The site on this Marinimicrobia arsenate reductase (glutaredoxin) poses a mixed chemical problem. Isoleucines, a leucine and a tyrosine offer nonpolar surface, but they share it with asparagines, aspartates and lysines, which are costly to strip of water unless a binder supplies polar partners.

Target sequence: MRILEDLNIDYEVINYLKDPPSIDDLKIISKKLNLRPKQFIRKGEKDFLNNSINCFIDDDTKLFELMNMYPKIIERPIILINEKGCIGRPPENIYKII

Starting antibody Fv: VH: QVQLVQSGAEVKKPGSSVKVSCKASGGTFSNFSYSWVRQAPGQGLEWMGSISPKKGTTNYAQKFQGRVTITADESTSTAYMELSSLRSEDTAVYYCARADPIVPDHWGQGTLVTVSS VL: DIQMTQSPSSVSASVGDRVTITCRASQGIYMLVNWYQQKPGKAPKLLIYAASFLQSGVPSRFSGSGSGTDFTLTISSLQPEDFATYYCQQFRKLTTFGQGTKVEIK

Predicted complex (target, then binder):
């Protein structure tokens, strides 16, 4: 985040909230990322595997529900600037949204 | 969708001032930054300064410090650039540009300012 | 003040040629460079931002590379509509443009 601070850009980090993001929040995040939920889900997580979430991988509505239920399967960090966002891994992705 | 529409061409005398407007449409005005870039006939692009309306901050190129004033009016979604103490070498096309947040991706049509005696 | 030095100042090329334009910054600027195309009487058009990211709607024959101080814009196969002047712009500290590179018909 040093580049954003050096450029005096306001940003929000959705790294792992105290409360899970709401389904509406996740839809907003998906729009800002310009990614479907299957593109920002952590498939190696215990909750993903133990709950057979891969069975729903093409069902966006279901994936948002499951991300709300099991927040650890949401990719992190997510960085938002106004109406845009990126996955901050690798850190160089930040350059896509400035 | 996104448009930056600048005020019309102006002819000015040396020593006077000019104020160019840039009306923005598309999106929330204050979420963007606005910059001014000029181009003298046959020359390259020259950055003059910028404004971030949300933060209320302005930045000016050292060459123009003291002569340029950049302002914004949120109620009309309009950015302004005023250049004072005009000289013949200030004859140029003046462009406004919008950035979200810092990379300018939309430009106005340009405003020709001619300074002649 | 960070100076941006473009080269060449002009290039004569034919349709289908590969064209390479370079910019050098007087100090390190990470990837904080944009590339613009400008045709006579028109505003500049953003092609590449942050050294290597292609702006929406820009043809894939345009690409950018580099970091630190040395940056390159490449047109892989020149088209008739690509005859224009190209500018780099740093935005690490305030902003400065390179002096431009005119690409013209051979």
């Amino acid at each position: 985040m040093r580049i954003l601070e050096d450029l005096n850009i306001d940003y929000e980090v959705i790294n792992y909230l105290k409360d899970p993001p709401s389904i509406d929040d996740l839809k907003i995040i998906s729009k800002k990322l310009n990614l479907r939920p299957k593109q920002f889900i952590r498939k190696g997580e215990k909750d993903f595997l133990n709950n057979s979430i891969n069975c729903f991988i093409d069902d966006d509505t279901k994936l948002f529900e499951l991300m709300n239920m099991y927040p650890k399967i949401i990719e992190r960090p997510i960085i938002l600037i106004n109406e845009k966002g990126c996955i901050g891994r690798p850190p160089e992705n930040i350059y896509k949204i400035i | 969708q996104v448009q930056l529409v600048q005020s019309g061409a102006e002819v000015k005398k040396p020593g006077s001032s000019v104020k160019v407007s840039c009306k923005a449409s598309g999106g929330t005005f204050s979420n963007f930054s606005y910059s001014w870039v000029r181009q003298a006939p046959g020359q390259g692009l020259e950055w003059m300064g910028s404004i971030s309306p949300k933060k209320g901050t302005t930045n000016y190129a050292q060459k123009f410090q003291g002569r340029v004033t950049i302002t914004a009016d949120e109620s009309t979604s309009t950015a302004y650039m005023e250049l004072s103490s005009l000289r013949s070498e200030d004859t140029a096309v003046y462009y406004c540009a919008r950035a979200d947040p810092i990379v300018p991706d939309h430009w106005g049509q340009g405003t020709l300012v001619t300074v002649s005696s | 003040d960070i100076q941006m030095t473009q080269s060449p100042s002009s290039v004569s090329a034919s349709v289908g040629d590969r064209v390479t334009i370079t910019c050098r910054a007087s100090q390190g600027i990470y990837m904080l460079v944009n590339w613009y195309q400008q045709k006579p009487g028109k505003a500049p058009k953003l092609l590449i931002y942050a050294a290597s990211f292609l702006q929406s709607g820009v043809p894939s024959r345009f690409s950018g590379s580099g970091s630190g101080t040395d940056f390159t814009l490449t047109i892989s196969s020149l088209q008739p509509e690509d005859f224009a002047t190209y500018y780099c712009q740093q935005f690490r500290k305030l902003t400065t443009f390179g002096q431009g590179t005119k690409v013209e018909i051979k």

Every structure and outcome here comes from a prediction model, with no binding measurements behind it. Binder residues are marked HC or LC for heavy or light chain, and unmarked residues are the target's. Numbering is sequential along each chain.

## Mutant 1

The substitutions are HC Asp100 to Ala, LC Leu32 to Gly and LC Tyr49 to Pro. The aspartate hydrogen-bonds to Asn82 and Lys84, the leucine covers Leu7 and Tyr95, and the tyrosine holds Lys96. The mutant ranks far worse than the start, with no reliable placement. Lost contact surface and altered backbone preferences could both contribute.

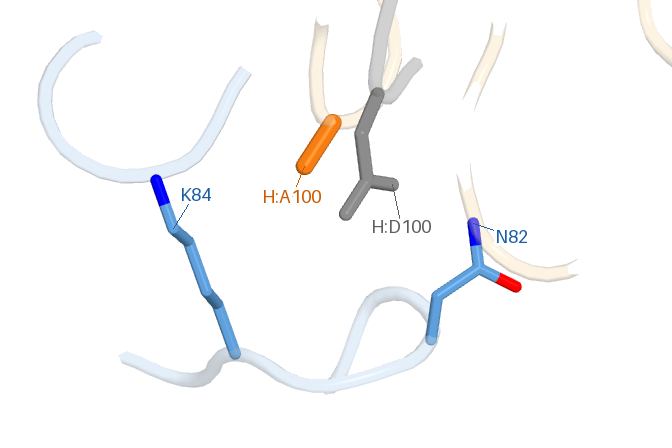
HC Asp100 to Ala beside Asn82 and Lys84, with the old side chain gray, the new one orange and the target blue. The close-ups each come from a single predicted structure, whose polar contacts are dashed; some don't hold up in repeat predictions, and the text doesn't count them.

## Mutant 2

LC Phe53 to Arg and LC Phe91 to Arg replace rings that lie against Tyr95 and Lys96, and against Ile98, respectively. Predicted affinity falls steeply, and the pose is uncertain. Burying a charge beside Ile98 is a plausible cost.

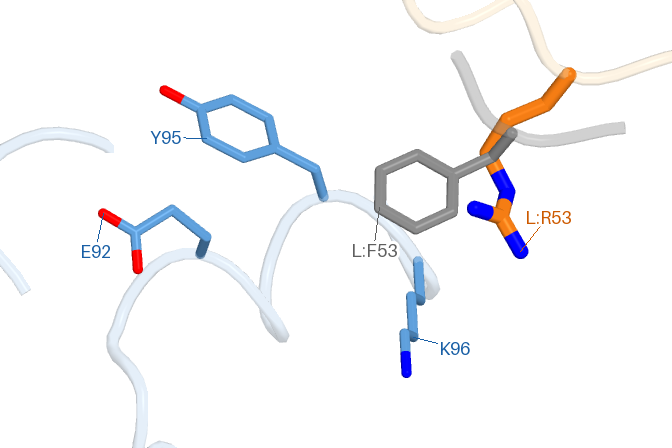
LC Phe53 to Arg near Glu92, Tyr95 and Lys96.

## Mutant 3

HC Asn31 to Ser changes a contact with Asn82, HC Ile102 to Leu one with Leu7, Ile9 and Ile98, and LC Tyr30 to Asp one with Ile3. The mutant scores level with the start, which remains the working design. The leucine keeps Leu7 and Ile9 but releases Ile98. LC Arg92 gains a salt bridge to Asp6 while HC Lys55 loses its own to Asp10, so the effects may cancel.

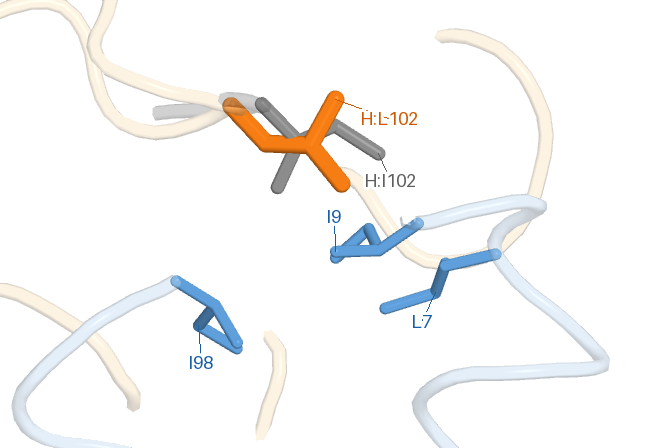
HC Ile102 to Leu among Leu7, Ile9 and Ile98.

## Mutant 4

HC Pro101 to Thr replaces a ring nestled among Ile9, Ile81 and Ile98, and LC Phe53 to Asn replaces the one over Tyr95 and Lys96. The pair is predicted to bind worse. Threonine keeps the proline's neighbors, but asparagine hardly reaches the target. That gap, with lost HC hydrogen bonds to Asn8 and Asn82 and the bridge to Asp10, probably explains the drop.

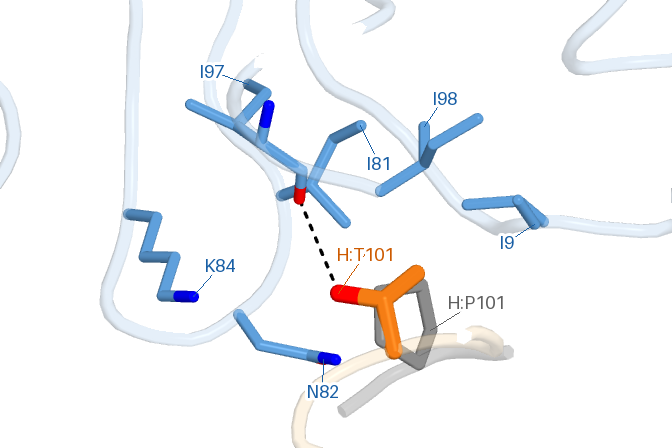
HC Pro101 to Thr beside Ile9, Ile81 and Ile98.

## Mutant 5

HC Lys55 to His alters the partner of Asn8 and Asp10, while LC Tyr30 to Leu and LC Ala50 to Trp alter contacts with Ile3 and Tyr95. This comes out far behind in the prediction, without a credible complex. Histidine is shorter than lysine and mostly neutral, and tryptophan may overfill the alanine's space.

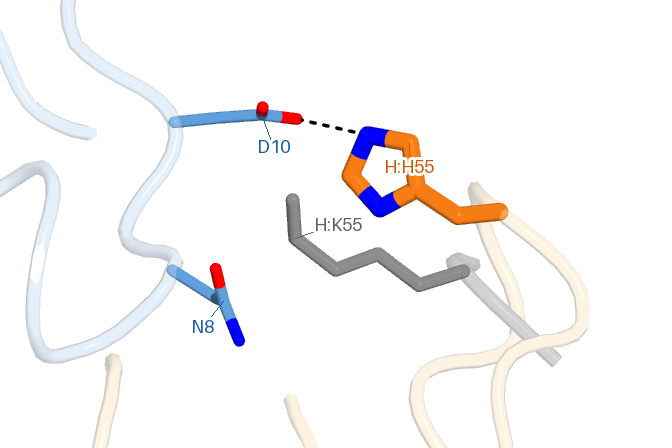
HC Lys55 to His near Asn8 and Asp10.

## Mutant 6

Here HC Asp100 to Asn joins HC Val103 to Asp and LC Arg92 to Phe. The original aspartate engages Asn82 and Lys84, the valine meets Ile98 through both backbone and side chain, and the arginine grazes Leu7. The mutant scores far below the start. Its placement is unresolved, but a carboxylate against Ile98 is a reasonable suspect.

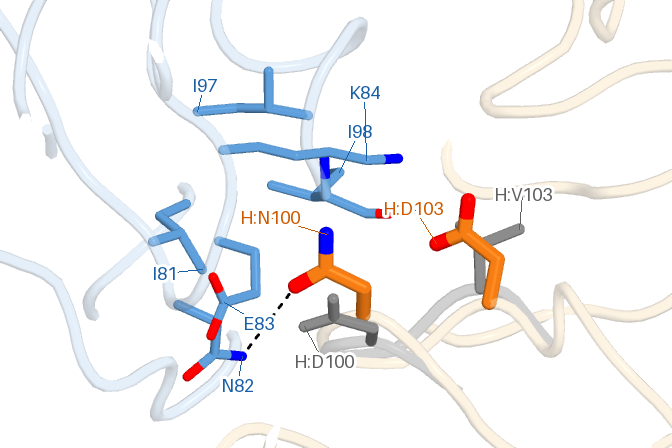
HC Asp100 to Asn and HC Val103 to Asp near Asn82, Lys84 and Ile98.

## Mutant 7

LC Tyr30 to Asp, LC Met31 to Arg and LC Tyr49 to Phe change residues touching Ile3, Tyr95 and Lys96, respectively. Predicted affinity rises, and this becomes the working design. The new arginine still lies along Tyr95, and the phenylalanine covers Lys96 without the tyrosine's hydrogen bond. LC Arg92 gains a salt bridge to Asp6, which may help, this time with the Asp10 bridge intact.

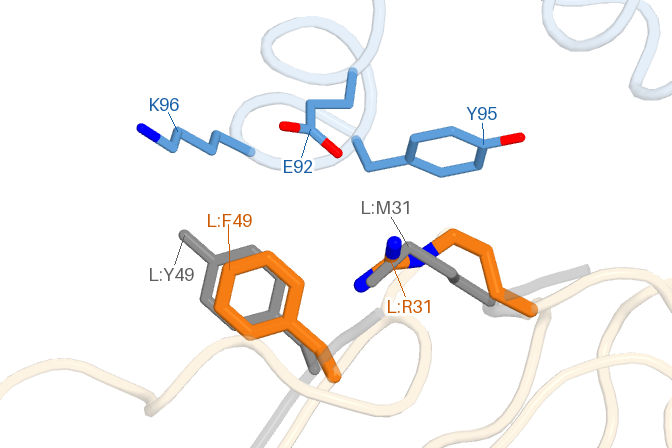
LC Tyr49 to Phe and LC Met31 to Arg around Glu92, Tyr95 and Lys96.

## Mutant 8

HC Asp100 to Tyr changes the link to Asn82 and Lys84, and HC Ile102 to Lys the contact with Leu7, Ile9 and Ile98. The mutant ranks far worse than the working design. Tyrosine merely rests on Asn82, and although lysine hydrogen-bonds to the Leu7 backbone, the loop's main-chain bonds to Ile98 disappear. The loop probably seats poorly.

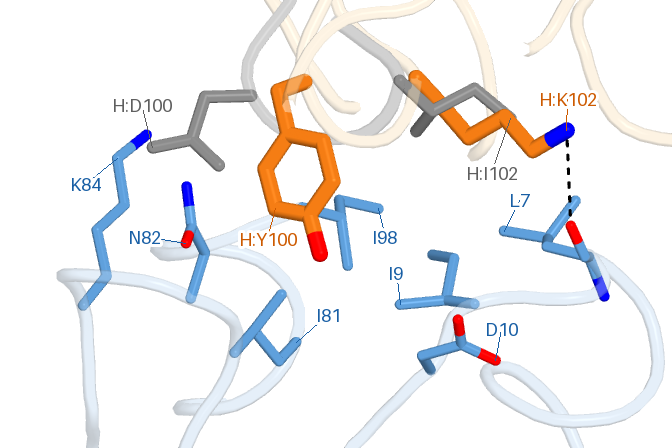
HC Asp100 to Tyr and HC Ile102 to Lys near Leu7, Ile9, Asn82 and Ile98.

## Mutant 9

HC Asn31 to Asp, LC Ala50 to Phe and LC Arg92 to His affect the partners of Asn82, Tyr95 and Asp6, in that order. Predicted affinity falls sharply, leaving no trustworthy pose. Crowding at Tyr95 and loss of the Asp6 salt bridge are both candidates.

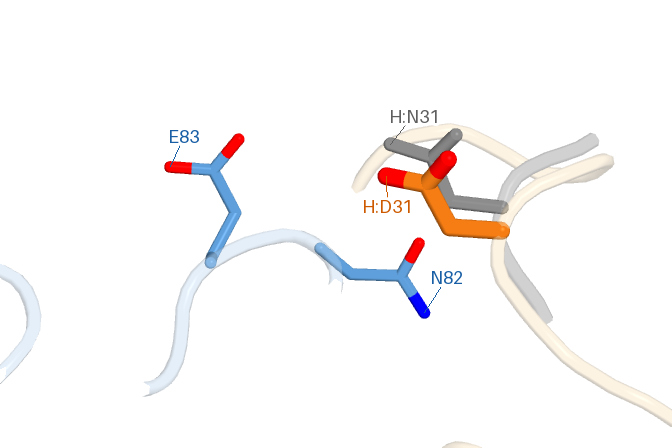
HC Asn31 to Asp beside Asn82 and Glu83.

## Mutant 10

HC Asp100 to Tyr, at Asn82 and Lys84, now comes with LC Arg31 to His and LC Leu32 to Ile. Both original LC residues touch Tyr95, and the leucine also reaches Ile3 and Leu7. The mutant scores far below the working design and cannot be placed reliably. The tyrosine shared with mutant 8 is suspect, though never tested alone.

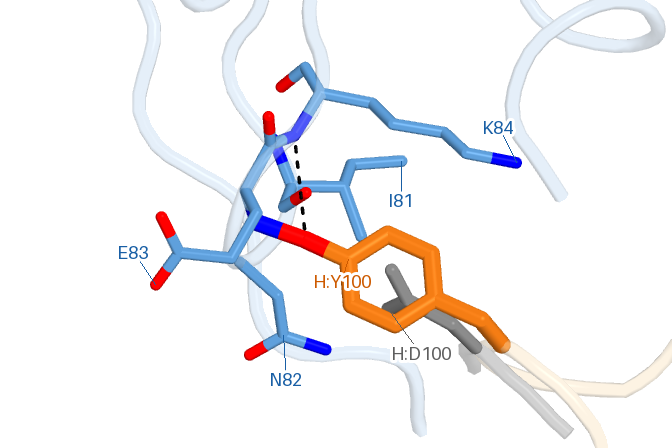
HC Asp100 to Tyr beside Ile81, Asn82, Glu83 and Lys84.

## Mutant 11

HC Ala99 to Gly changes a residue with no persistent target contact, and LC Phe53 to Glu replaces the ring on Tyr95 and Lys96. The pair comes out ahead in the prediction and is carried forward. Glutamate forms a salt bridge with Lys96, LC Phe91 reaches Leu7, and HC Lys54 takes over the Asn82 hydrogen bond from HC Asp100, while HC Ile102 loses some packing. The gain could reflect the charge pair, a loop relaxed by glycine, or both.

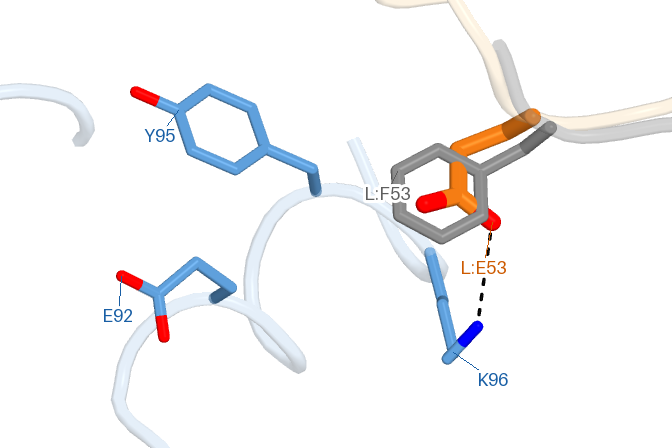
LC Phe53 to Glu near Glu92, Tyr95 and Lys96.

## Mutant 12

HC Lys55 to Gln replaces the partner of Asn8 and Asp10, and LC Asp30 to Ser a residue that only brushes Ile3. The mutant is predicted to bind far worse, in no definite orientation. Glutamine cannot form the Asp10 salt bridge, which seems the likelier cause.

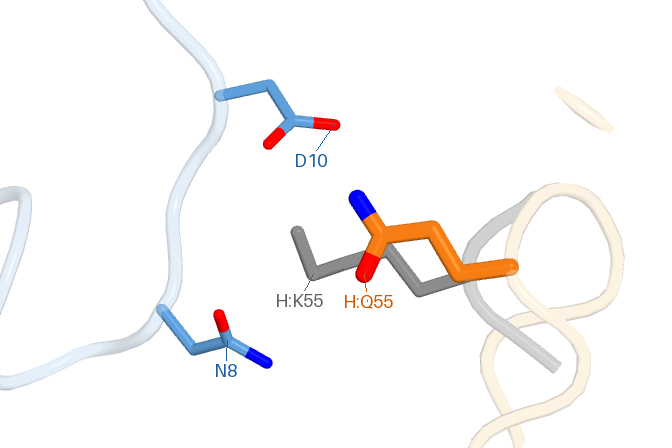
HC Lys55 to Gln, overlaid on the earlier pose, with Asn8 and Asp10.

## Mutant 13

HC Lys55 to Thr, opposite Asn8 and Asp10, accompanies LC Arg31 to Trp, against Tyr95. The result ranks far worse. There is no dependable complex to inspect, but threonine lacks the reach and charge that Asp10 appears to favor.

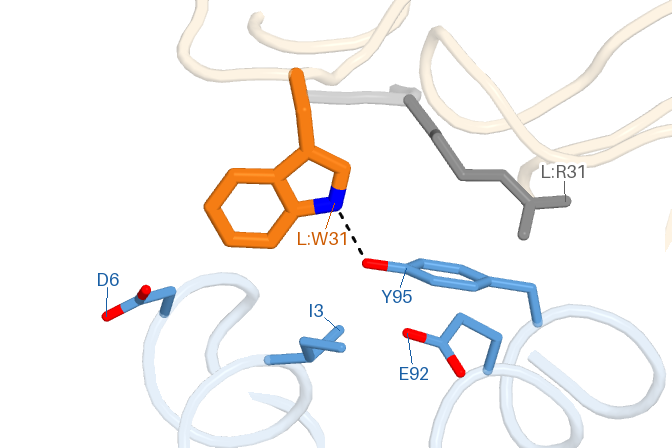
LC Arg31 to Trp near Ile3, Asp6, Glu92 and Tyr95.

## Mutant 14

HC Lys55 to Tyr changes the same Asn8 and Asp10 contact. With it come LC Arg31 to Asn, at Tyr95, and LC Leu32 to Trp, at Ile3, Leu7 and Tyr95. Predicted affinity falls a long way, and the binding mode is unclear. The missing lysine may again matter, as may the tryptophan's bulk.

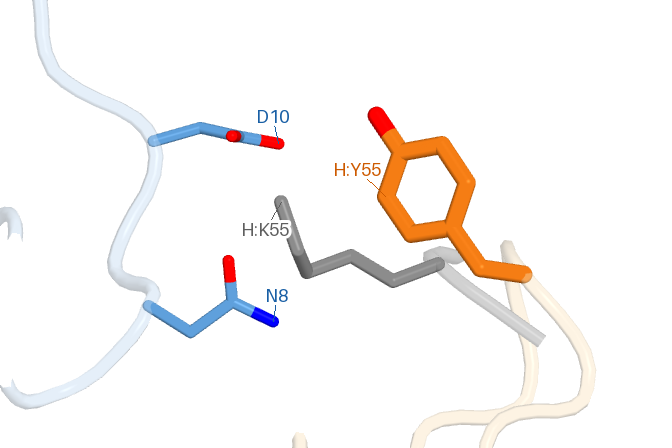
HC Lys55 to Tyr, overlaid on the earlier pose, with Asn8 and Asp10.

## Mutant 15

LC Ala50 to Ser changes a contact with Tyr95, LC Glu53 to Phe exchanges the Lys96 salt bridge for the original ring, and LC Thr95 to Trp alters a residue without stable target contact. The mutant scores above the working design and replaces it. Serine hydrogen-bonds to the Tyr95 backbone, phenylalanine covers Tyr95 and Lys96, and LC Asp30 also gains a hydrogen bond to Tyr95. Fuller engagement of that tyrosine is a likely reason, although the tryptophan, still without a lasting contact, could act indirectly.

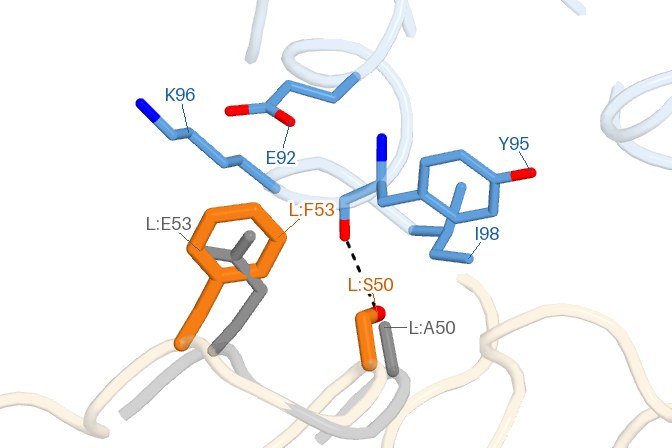
LC Glu53 to Phe and LC Ala50 to Ser around Tyr95, Lys96 and Ile98.

## Mutant 16

HC Asp100 to Glu lengthens the acid beside Lys84, and LC Phe49 to Ile replaces a ring on Lys96. This one comes out behind in the prediction. Glutamate preserves the aspartate's contacts, whereas isoleucine only skims Tyr95 and Lys96, suggesting that the ring is missed.

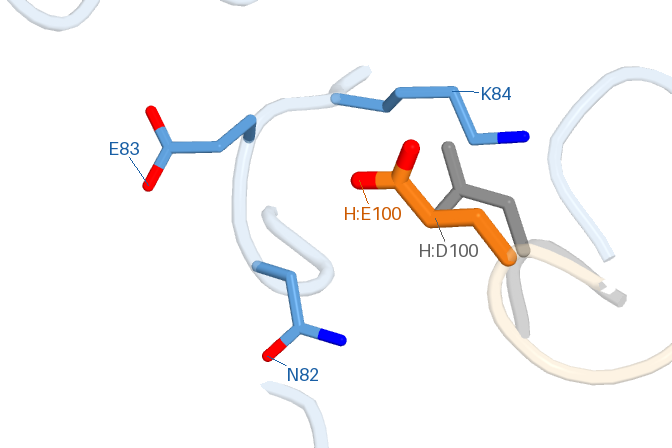
HC Asp100 to Glu beside Asn82, Glu83 and Lys84.

## Mutant 17

LC Ser50 to Val, LC Phe91 to Tyr and LC Arg92 to Leu change the partners of Tyr95, Ile98 and Asp6, respectively. The mutant is predicted to bind much worse. Valine touches Tyr95 and Ile98 without serine's hydrogen bond, the new tyrosine scarcely meets Ile98, and the Asp6 salt bridge is gone. These losses probably add up.

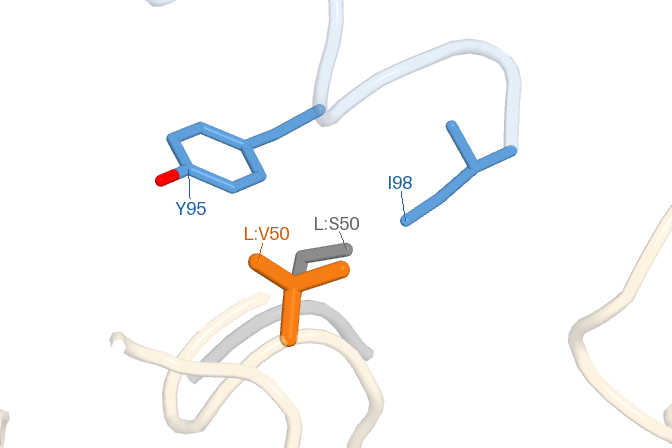
LC Ser50 to Val beside Tyr95 and Ile98.

## What the predictions favor

The best design is mutant 15, which ranks far better than the start. It carries HC Ala99 to Gly and, on the LC, Tyr30 to Asp, Met31 to Arg, Tyr49 to Phe, Ala50 to Ser and Thr95 to Trp.

Final sequence: VH: QVQLVQSGAEVKKPGSSVKVSCKASGGTFSNFSYSWVRQAPGQGLEWMGSISPKKGTTNYAQKFQGRVTITADESTSTAYMELSSLRSEDTAVYYCARGDPIVPDHWGQGTLVTVSS VL: DIQMTQSPSSVSASVGDRVTITCRASQGIDRLVNWYQQKPGKAPKLLIFSASFLQSGVPSRFSGSGSGTDFTLTISSLQPEDFATYYCQQFRKLWTFGQGTKVEIK

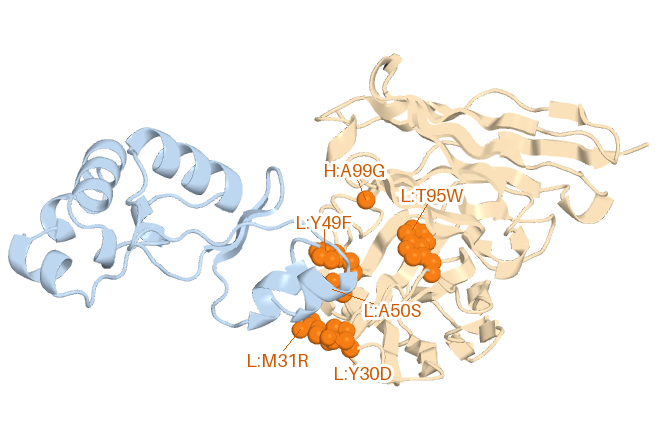
The final complex, with the target pale blue, the binder pale orange and side chains that differ from the start as orange spheres.

Because substitutions always come in groups, preferences at single positions are inferences. The predictions favor a nonpolar center, with HC Pro101, HC Ile102, HC Val103 and LC Phe91 covering Ile9, Ile81 and Ile98, and the HC loop backbone bonded to Ile98. Around Tyr95 and Lys96 they favor leucine at LC 32, an aromatic ring at LC 49 and a small residue such as serine at LC 50, supported by LC Asp30 and LC Arg31. LC 53 accepts phenylalanine or glutamate.

The target's acids appear best met by long positive side chains, HC Lys55 for Asp10 and LC Arg92 for Asp6, while aspartate suits HC 100 beside Lys84. The changes to avoid, on these predictions, are putting charge in the nonpolar center, adding bulk at LC 50, and removing the charge from HC 55 or HC 100.